# A nanobody against a stress-response A/B barrel protein

Target, a stress-response A/B barrel domain-containing protein from Verrucomicrobiota: MVHHICQLQTYDRVNPEAIETIMVETRIRLLKIPEVSNLRVGKRIDKVHNPFTLFFSYDVDNMEKLRQVHDSAVYIQFQRQIIEPNVSWVDARNYEMEPGKDVAYS

Starting nanobody: EVQLVESGGGLVQPGGSLTLSCAASGSDFTFDQMAWYRQAPGKKRELVAGIMKSGGTKYMDSVKGRFTISRDNAKNSVYLQMNSLRAEDTAVYYCAAYEYYSFDDAYWGQGTLVTVSS

Modelled complex:
């Protein structure tokens, strides 16, 4: 299982109301993609050394599924309509997860 | 297989200009982000400028107003126009390209040397 995290740097002209709209649109659009699970969307609190105004993250089964998400019509429209007008840079990370091993020991 | 080839490096006097070019081959898709990094001897590699497929740009503070990044999505190429060059800009410049916005999974070129010296 892969955890995909995207941190987004917005243009200076993107105000707090626009940030809320980006967050809502990210939820509406990405939750329509069947491969996407455990979607999270959040906005920045710490501004001093953090240039990323907001983030989203989700899980996919593997890197092939991540490619399918990125190539889907829904994701391409999300990029064109939400990301491109508002976001000047994306910092993305991918992590391999082993969910069955994230358990307490007695 | 994806290959990135940089060109345009060389020796230039302070105050001079250079244009770096980077062409990607072996890809049938347009990269989400492309960037120029540089590494001076004994220093860590640092991001100089980045550009999104949509044209959004990012610059390190010391190059703002002097350097301009641009790209040609049809050619999968990225360019760095460097003006008002300084001795501190001396470094090997590397092209990077990102398929899924991932910095750690970037494709890298071999680098092109820029020397700013009188």
């Amino acid at each position: 299982m892969v955890h995909h995290i995207c941190q987004l740097q917005t243009y200076d002209r993107v105000n707090p109301e626009a940030i809320e709209t980006i967050m809502v649109e990210t939820r509406i659009r990405l939750l329509k993609i069947p491969e996407v699970s455990n979607l999270r969307v959040g906005k920045r609190i710490d501004k001093v050394h953090n240039p990323f105004t907001l983030f989203f993250s989700y899980d996919v089964d593997n890197m092939e599924k991540l490619r399918q998400v990125h190539d889907s019509a829904v994701y391409i429209q999300f990029q064109r309509q939400i990301i491109e007008p508002n976001v000047s840079w994306v910092d993305a990370r991918n992590y391999e997860m082993e969910p069955g091993k994230d358990v307490a020991y007695s | 297989e994806v290959q990135l080839v940089e060109s345009g490096g060389g020796l230039v006097q302070p105050g001079g200009s250079l244009t770096l070019s980077c062409a990607a081959s072996g890809s049938d898709f347009t990269f989400d982000q492309m960037a120029w990094y540089r590494q001076a001897p004994g220093k860590k590699r640092e991001l100089v400028a980045g550009i999104m497929k949509s044209g959004g740009t990012k610059y390190m503070d010391s190059v703002k107003g002097r350097f301009t990044i641009s790209r040609d999505n049809a050619k999968n190429s990225v360019y760095l126009q460097m003006n008002s060059l300084r001795a501190e800009d001396t470094a090997v410049y590397y092209c990077a390209a990102y398929e899924y916005y991932s910095f750690d999974d970037a494709y890298w070129g071999q680098g092109t040397l820029v020397t700013v010296s009188s």

The site spans target helices bearing R67, H70, D71, Q79 and R80, loop residues Y11 and E84, and strands carrying Q9 and S88 to N94. Numbering is sequential along each chain, with no antibody scheme. All structures and effects here are computed predictions, unverified by experiment. Each round modifies the template, the best design so far.

## CDR2 beside the target strands

Round 1. In the presence of I51A and G56M, predicted binding is greatly diminished. Binder I51 originally grazes target W89, and G56 grazes target Y11 and S88. The variant has no reliable pose, so the substitutions' effects cannot be separated.

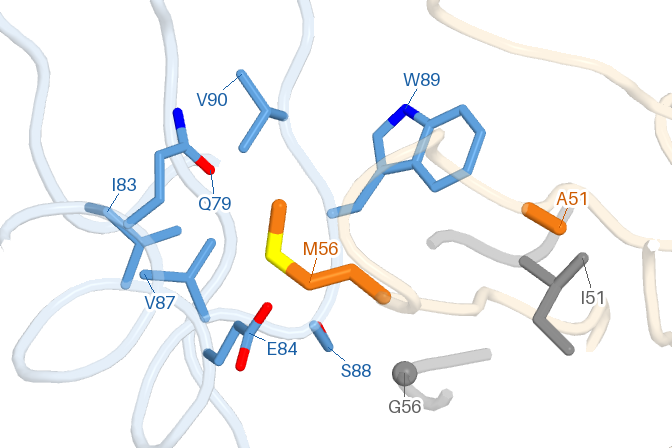
G56M and I51A near target E84, S88 and W89, with old side chains gray, new ones orange and target residues blue. The close-ups each come from a single predicted structure, whose polar contacts are dashed; the description keeps to bonds found in a majority of the models.

Round 2. Modelled binding strength for the G56T, D104W variant is far lower than for the template. Binder D104, in CDR3, only brushes target R93 beforehand, and again no dependable pose emerges. Both rounds replace G56, which makes it a suspect.

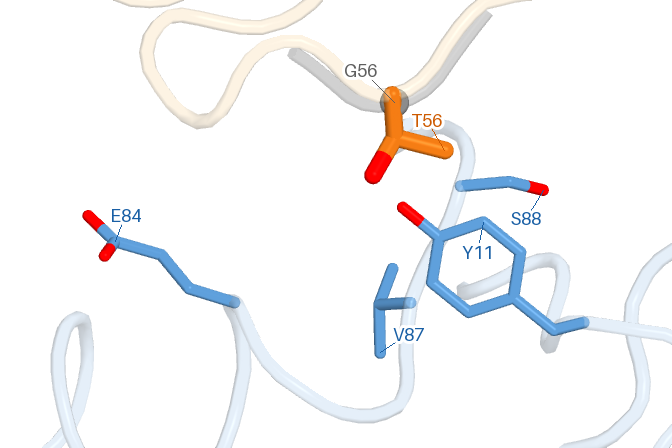
G56T laid onto the earlier pose, beside target Y11, E84, V87 and S88.

## CDR3 between helices and strand

Round 3. Predicted affinity for the Y101F, S102A variant goes down. Binder Y101 hydrogen-bonds to target Q79, rests against V90 and pairs its backbone with A92. Phenylalanine, lacking the hydroxyl, keeps only the V90 contact. Binder position 102 touches lightly either way, but may share responsibility.

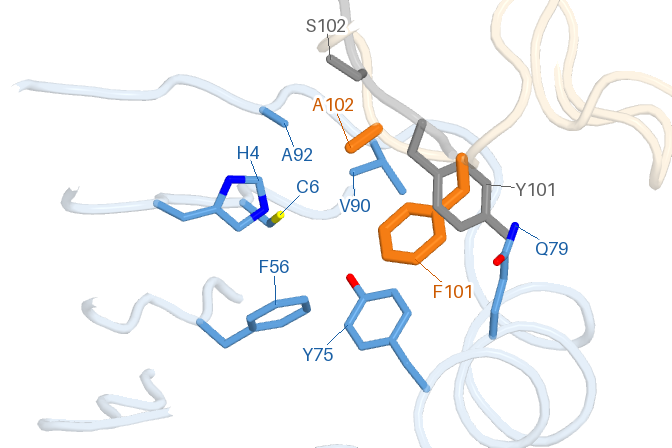
Y101F and S102A near target Q79, V90 and A92, with the old binder laid onto the new pose.

Round 4. For the E99Q, Y101D variant, we'd expect binding on par with the template's. The pose shifts: binder D101 lies against target L66, R67 and H70, while binder Y100 takes up target V90 and A92, perhaps compensating for the missing ring. Binder Q99 finds no lasting partner. The starting design remains the template.

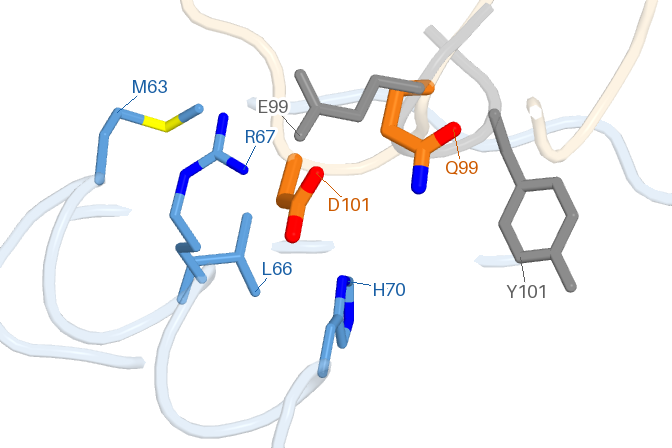
Y101D and E99Q near target L66, R67 and H70, with the old binder laid onto the new pose.

Round 5. The charge reversal E99R in the binder is predicted to strengthen binding. Glutamate only skims target R67 and H70, whereas arginine forms a salt bridge with target D71. Its reach and positive charge probably suit this acidic spot. E99R enters the template.

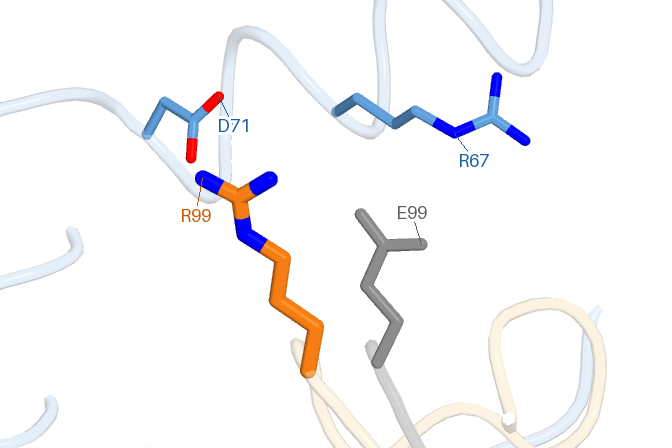
E99R with target R67 and D71.

## CDR1 and CDR2 around target W89

Round 6. With G56Y present, computed binding is sharply diminished. In this template, the backbone of binder G56 hydrogen-bonds to target Y11; tyrosine leaves no credible pose. Methionine and threonine accompany the same result, suggesting that the loop needs glycine's small size or backbone freedom.

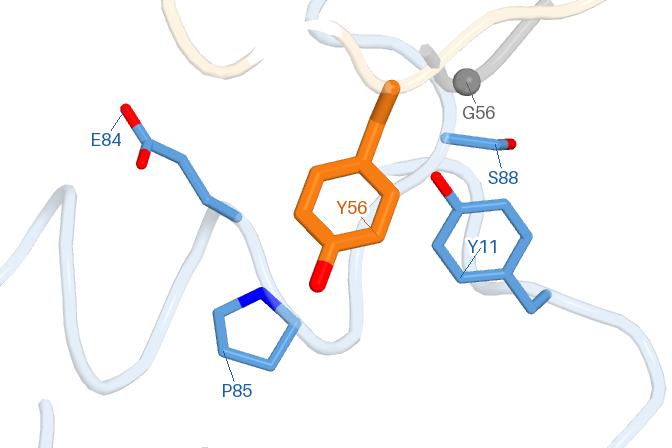
G56Y with target Y11, E84, P85 and S88.

Round 7. Predicted binding strength for the Q33A, T57D variant falls far below the template's. Binder Q33 lies against target W89 and V90 and hydrogen-bonds to the V90 backbone. Alanine keeps none of this. Binder position 57 makes only glancing contact before and after, so losing glutamine is the likelier cause.

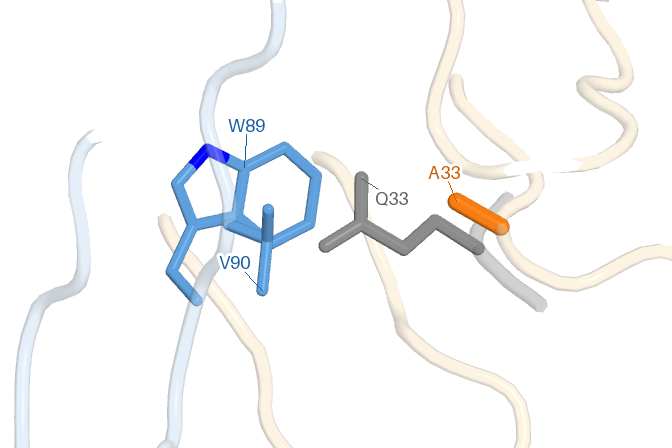
Q33A with target W89 and V90.

Round 8. Predicted affinity for the G50F variant drops steeply. Binder G50 sits at the edge of target W89, and the variant cannot be placed with confidence. There is probably no room for an added ring.

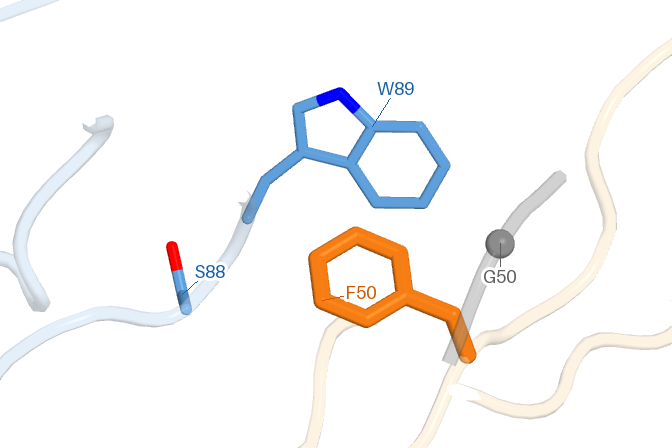
G50F with target S88 and W89.

## The loops facing target Q79, E84 and the strand

Round 9. For the K53L, F103I variant, we'd expect stronger binding than the template's. Leucine gives up binder K53's salt bridge to target E84, but binder M52 now packs against that glutamate and binder S54 hydrogen-bonds to it. Position 103 brushes target A92 and R93 either way. The rearrangement may explain the gain, though neither substitution is isolated. Both are carried forward.

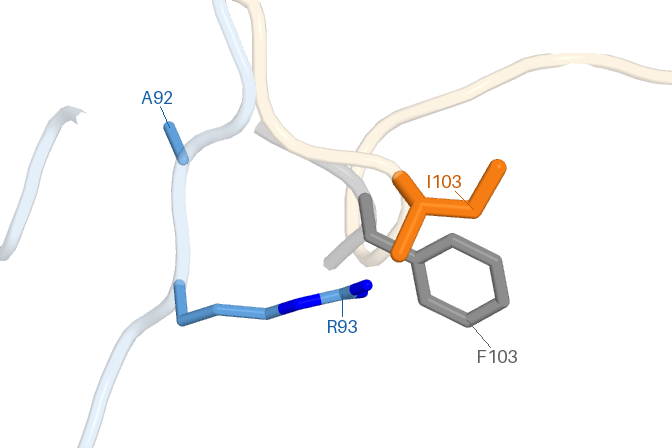
F103I with target A92 and R93.

Round 10. The aromatic-to-amide substitution Y101N is predicted to weaken binding greatly. Asparagine loses tyrosine's hold on target Q79 and V90. Binder D32 also releases target Q79, and binder Y100 releases target D71, suggesting that in this pose the ring steadies neighbouring contacts.

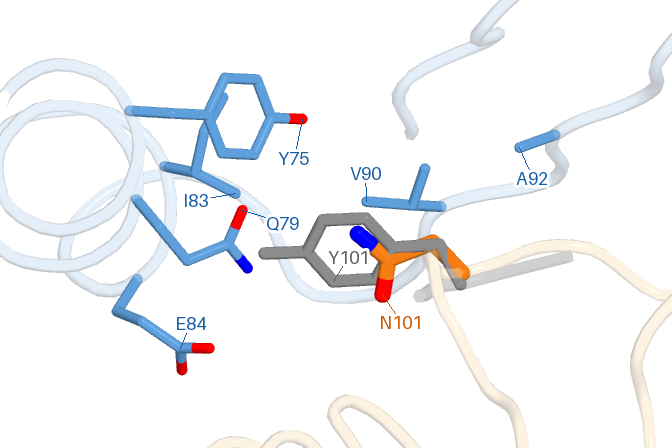
Y101N with target Y75, Q79, V90 and A92.

Round 11. In the presence of A35R, modelled binding is much diminished. Both side chains touch target W89, but binder L47 loses that tryptophan, and binder D32 and M52 lose target Q79 and E84, respectively. A long, charged residue likely crowds a space suited to alanine.

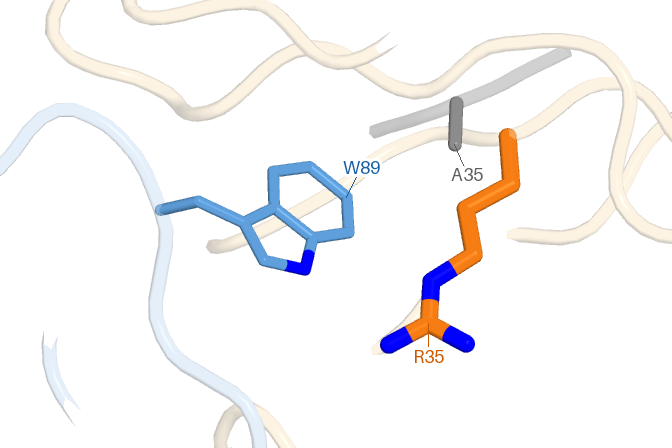
A35R with target W89.

Round 12. Computed binding strength for the Y98E, S102D variant is far below the template's. Binder Y98's packing against target W89 disappears. Binder S102's hydrogen bond to the target A92 backbone gives way to a faint contact with N94. Carboxylates seem poor replacements for an aromatic ring and a hydrogen-bond donor, though either loss could dominate.

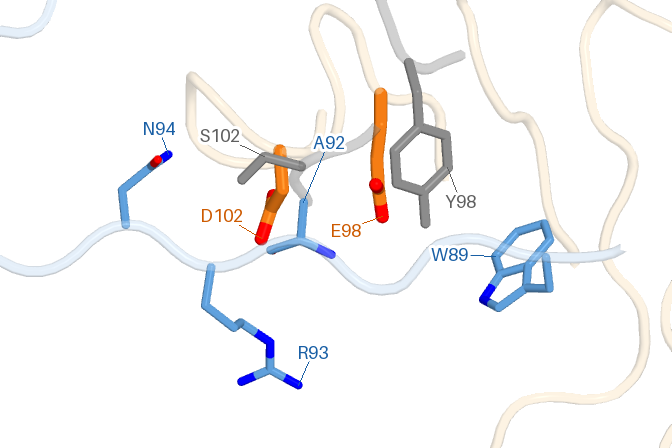
S102D and Y98E with target W89, A92, R93 and N94.

Round 13. Predicted affinity for the M52H, D104H variant goes down sharply. Flexible binder M52 fits against target E84, S88 and W89, while histidine only skims the area, and binder S54 loses its bonding to E84. Binder H104 gains packing against target R93, apparently too little to compensate.

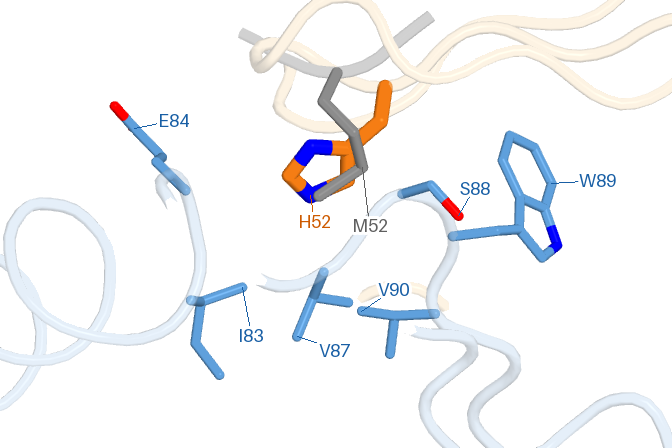
M52H with target E84, V87, S88 and W89.

Round 14. The charge-adding substitution I103R leaves predicted binding about as it is. Both side chains merely graze target A92, which suggests a peripheral position, although binder Y100 loses packing against target D71. The template keeps isoleucine.

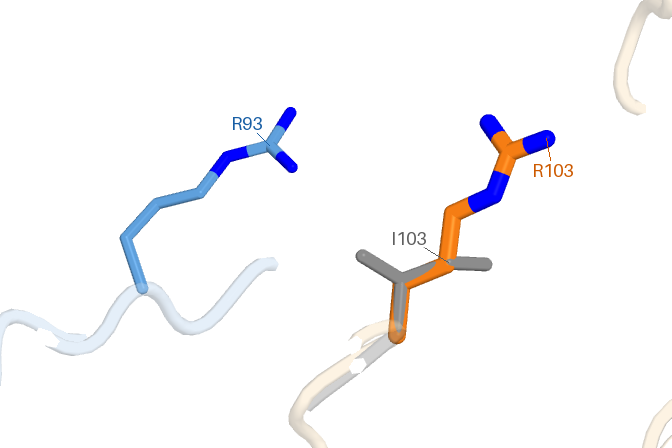
I103R with target R93.

Round 15. For the L53R, K58Y variant, we'd expect binding to exceed the template's. Binder R53 restores a salt bridge to target E84 and lies against target R80 despite their like charges. Binder Y58 keeps lysine's contact with target W89 but drops Q9.

Binder M52 loses its packing against target E84, and S54 its hydrogen bonding there. Meanwhile, backbone hydrogen bonds form from binder G56 to target Y11, and from binder T57 to target Q9 and S88. CDR2 plausibly sits better along the strands, with credit belonging to the pair. Both join the template.

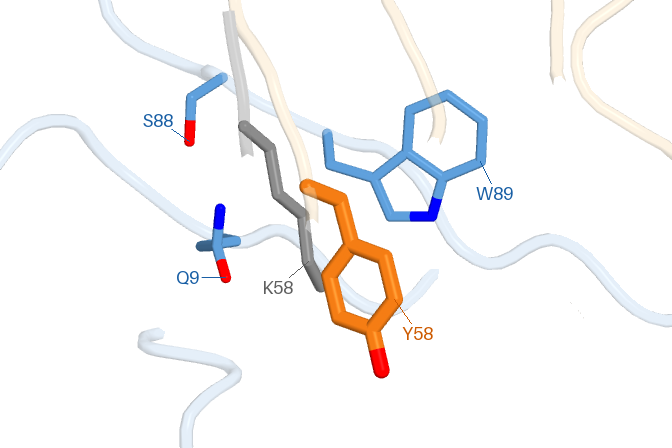
K58Y with target Q9, S88 and W89.

## Contacts around target V90

Round 16. With Y101F and D104E present, predicted binding is diminished. Binder F101 still packs against target Q79 and V90 but cannot hydrogen-bond through its ring, and the longer E104 loses aspartate's bond to target N94. Binder Y98 also leaves target W89. A new salt bridge from binder D32 to target R80 seems insufficient compensation.

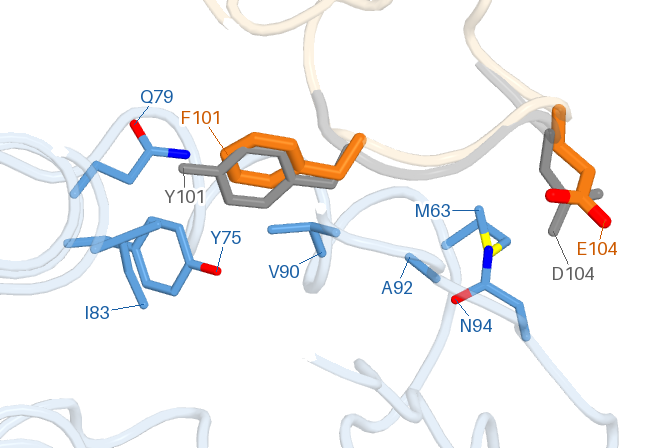
Y101F and D104E with target Q79, V90 and N94.

Round 17. Modelled binding strength for the I51G, M52L variant is lower than for the template. Leucine retains target S88 and W89 but misses V87, and binder Y98 loses W89. Position 51 grazes that tryptophan either way, though glycine might loosen the binder's own fold.

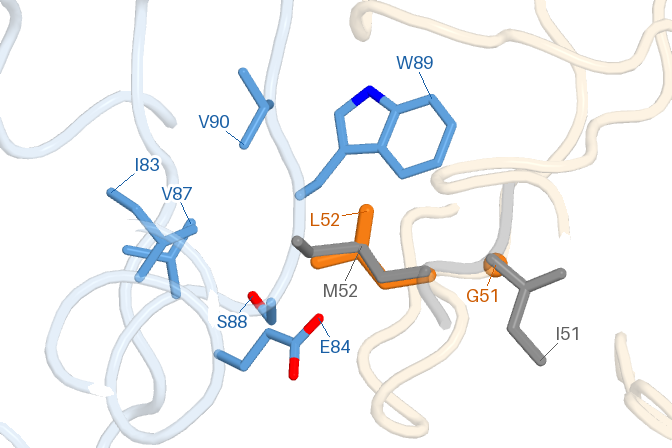
M52L and I51G with target V87, S88 and W89.

Round 18. Predicted affinity for the Q33Y, D105E variant falls heavily. Binder Y33 keeps target W89 but loses V90, including the backbone hydrogen bond. Binder E105 preserves the salt bridge to target R67 without aspartate's packing. CDR3 gains helix contacts while CDR2 loses several of its own. As with alanine, the missing glutamine amide is a plausible cause.

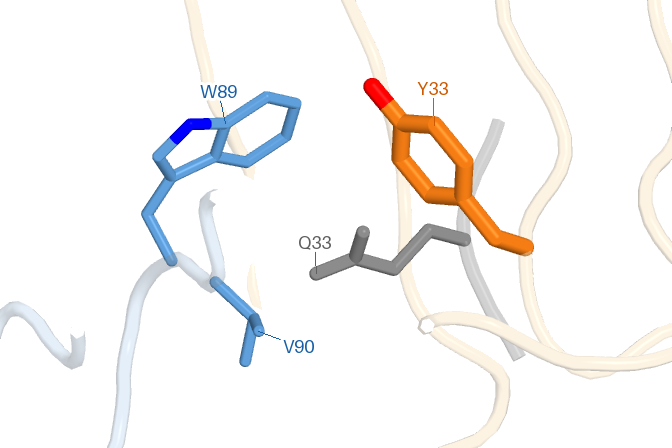
Q33Y with target W89 and V90.

Round 19. The paired binder substitutions G55I and Y101S are predicted to weaken binding severely, and no trustworthy pose remains. Isoleucine adds bulk where glycine brushes target Y11, and serine removes the ring that meets target Q79 and V90. Either could be responsible.

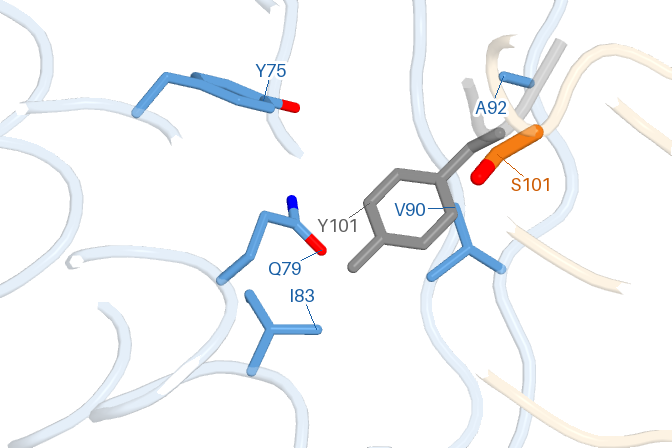
Y101S with target Y75, Q79, V90 and A92.

## The whole interface

The best design comes from round 15 and carries K53R, K58Y, E99R and F103I relative to the start. Its predicted binding is far better, and its interface is modelled with confidence.

Final nanobody: EVQLVESGGGLVQPGGSLTLSCAASGSDFTFDQMAWYRQAPGKKRELVAGIMRSGGTYYMDSVKGRFTISRDNAKNSVYLQMNSLRAEDTAVYYCAAYRYYSIDDAYWGQGTLVTVSS

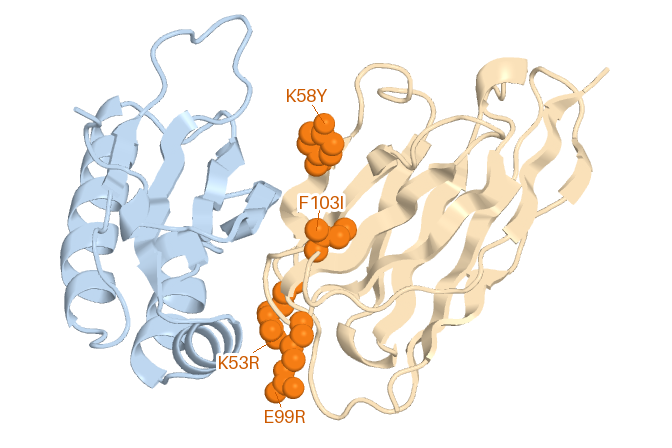
The final complex, with the target pale blue, the binder pale orange and side chains that differ from the start as orange spheres.

The predictions favor surrounding target W89 with nonpolar and aromatic side chains, here binder L47, M52, Y58 and Y98, while binder Q33 bonds to the target V90 backbone. Tyrosine at binder 101 supplies both packing and a hydrogen bond to target Q79. The only variant to replace it without a predicted cost adopts a different pose.

Around this core, they favor complementary polar groups: binder R53 at target E84, binder D105 at target R67, binder Y100 at target D71, and binder S102 and D104 at target N94. Arginine at binder 99 helps when introduced, although its salt bridge is not among the final design's main contacts.

They disfavor bulk at binder A35, G50 and G56, where small residues appear to let the nanobody approach the target strands. They also argue against replacing Q33, M52 or Y98, though that evidence comes only from paired substitutions.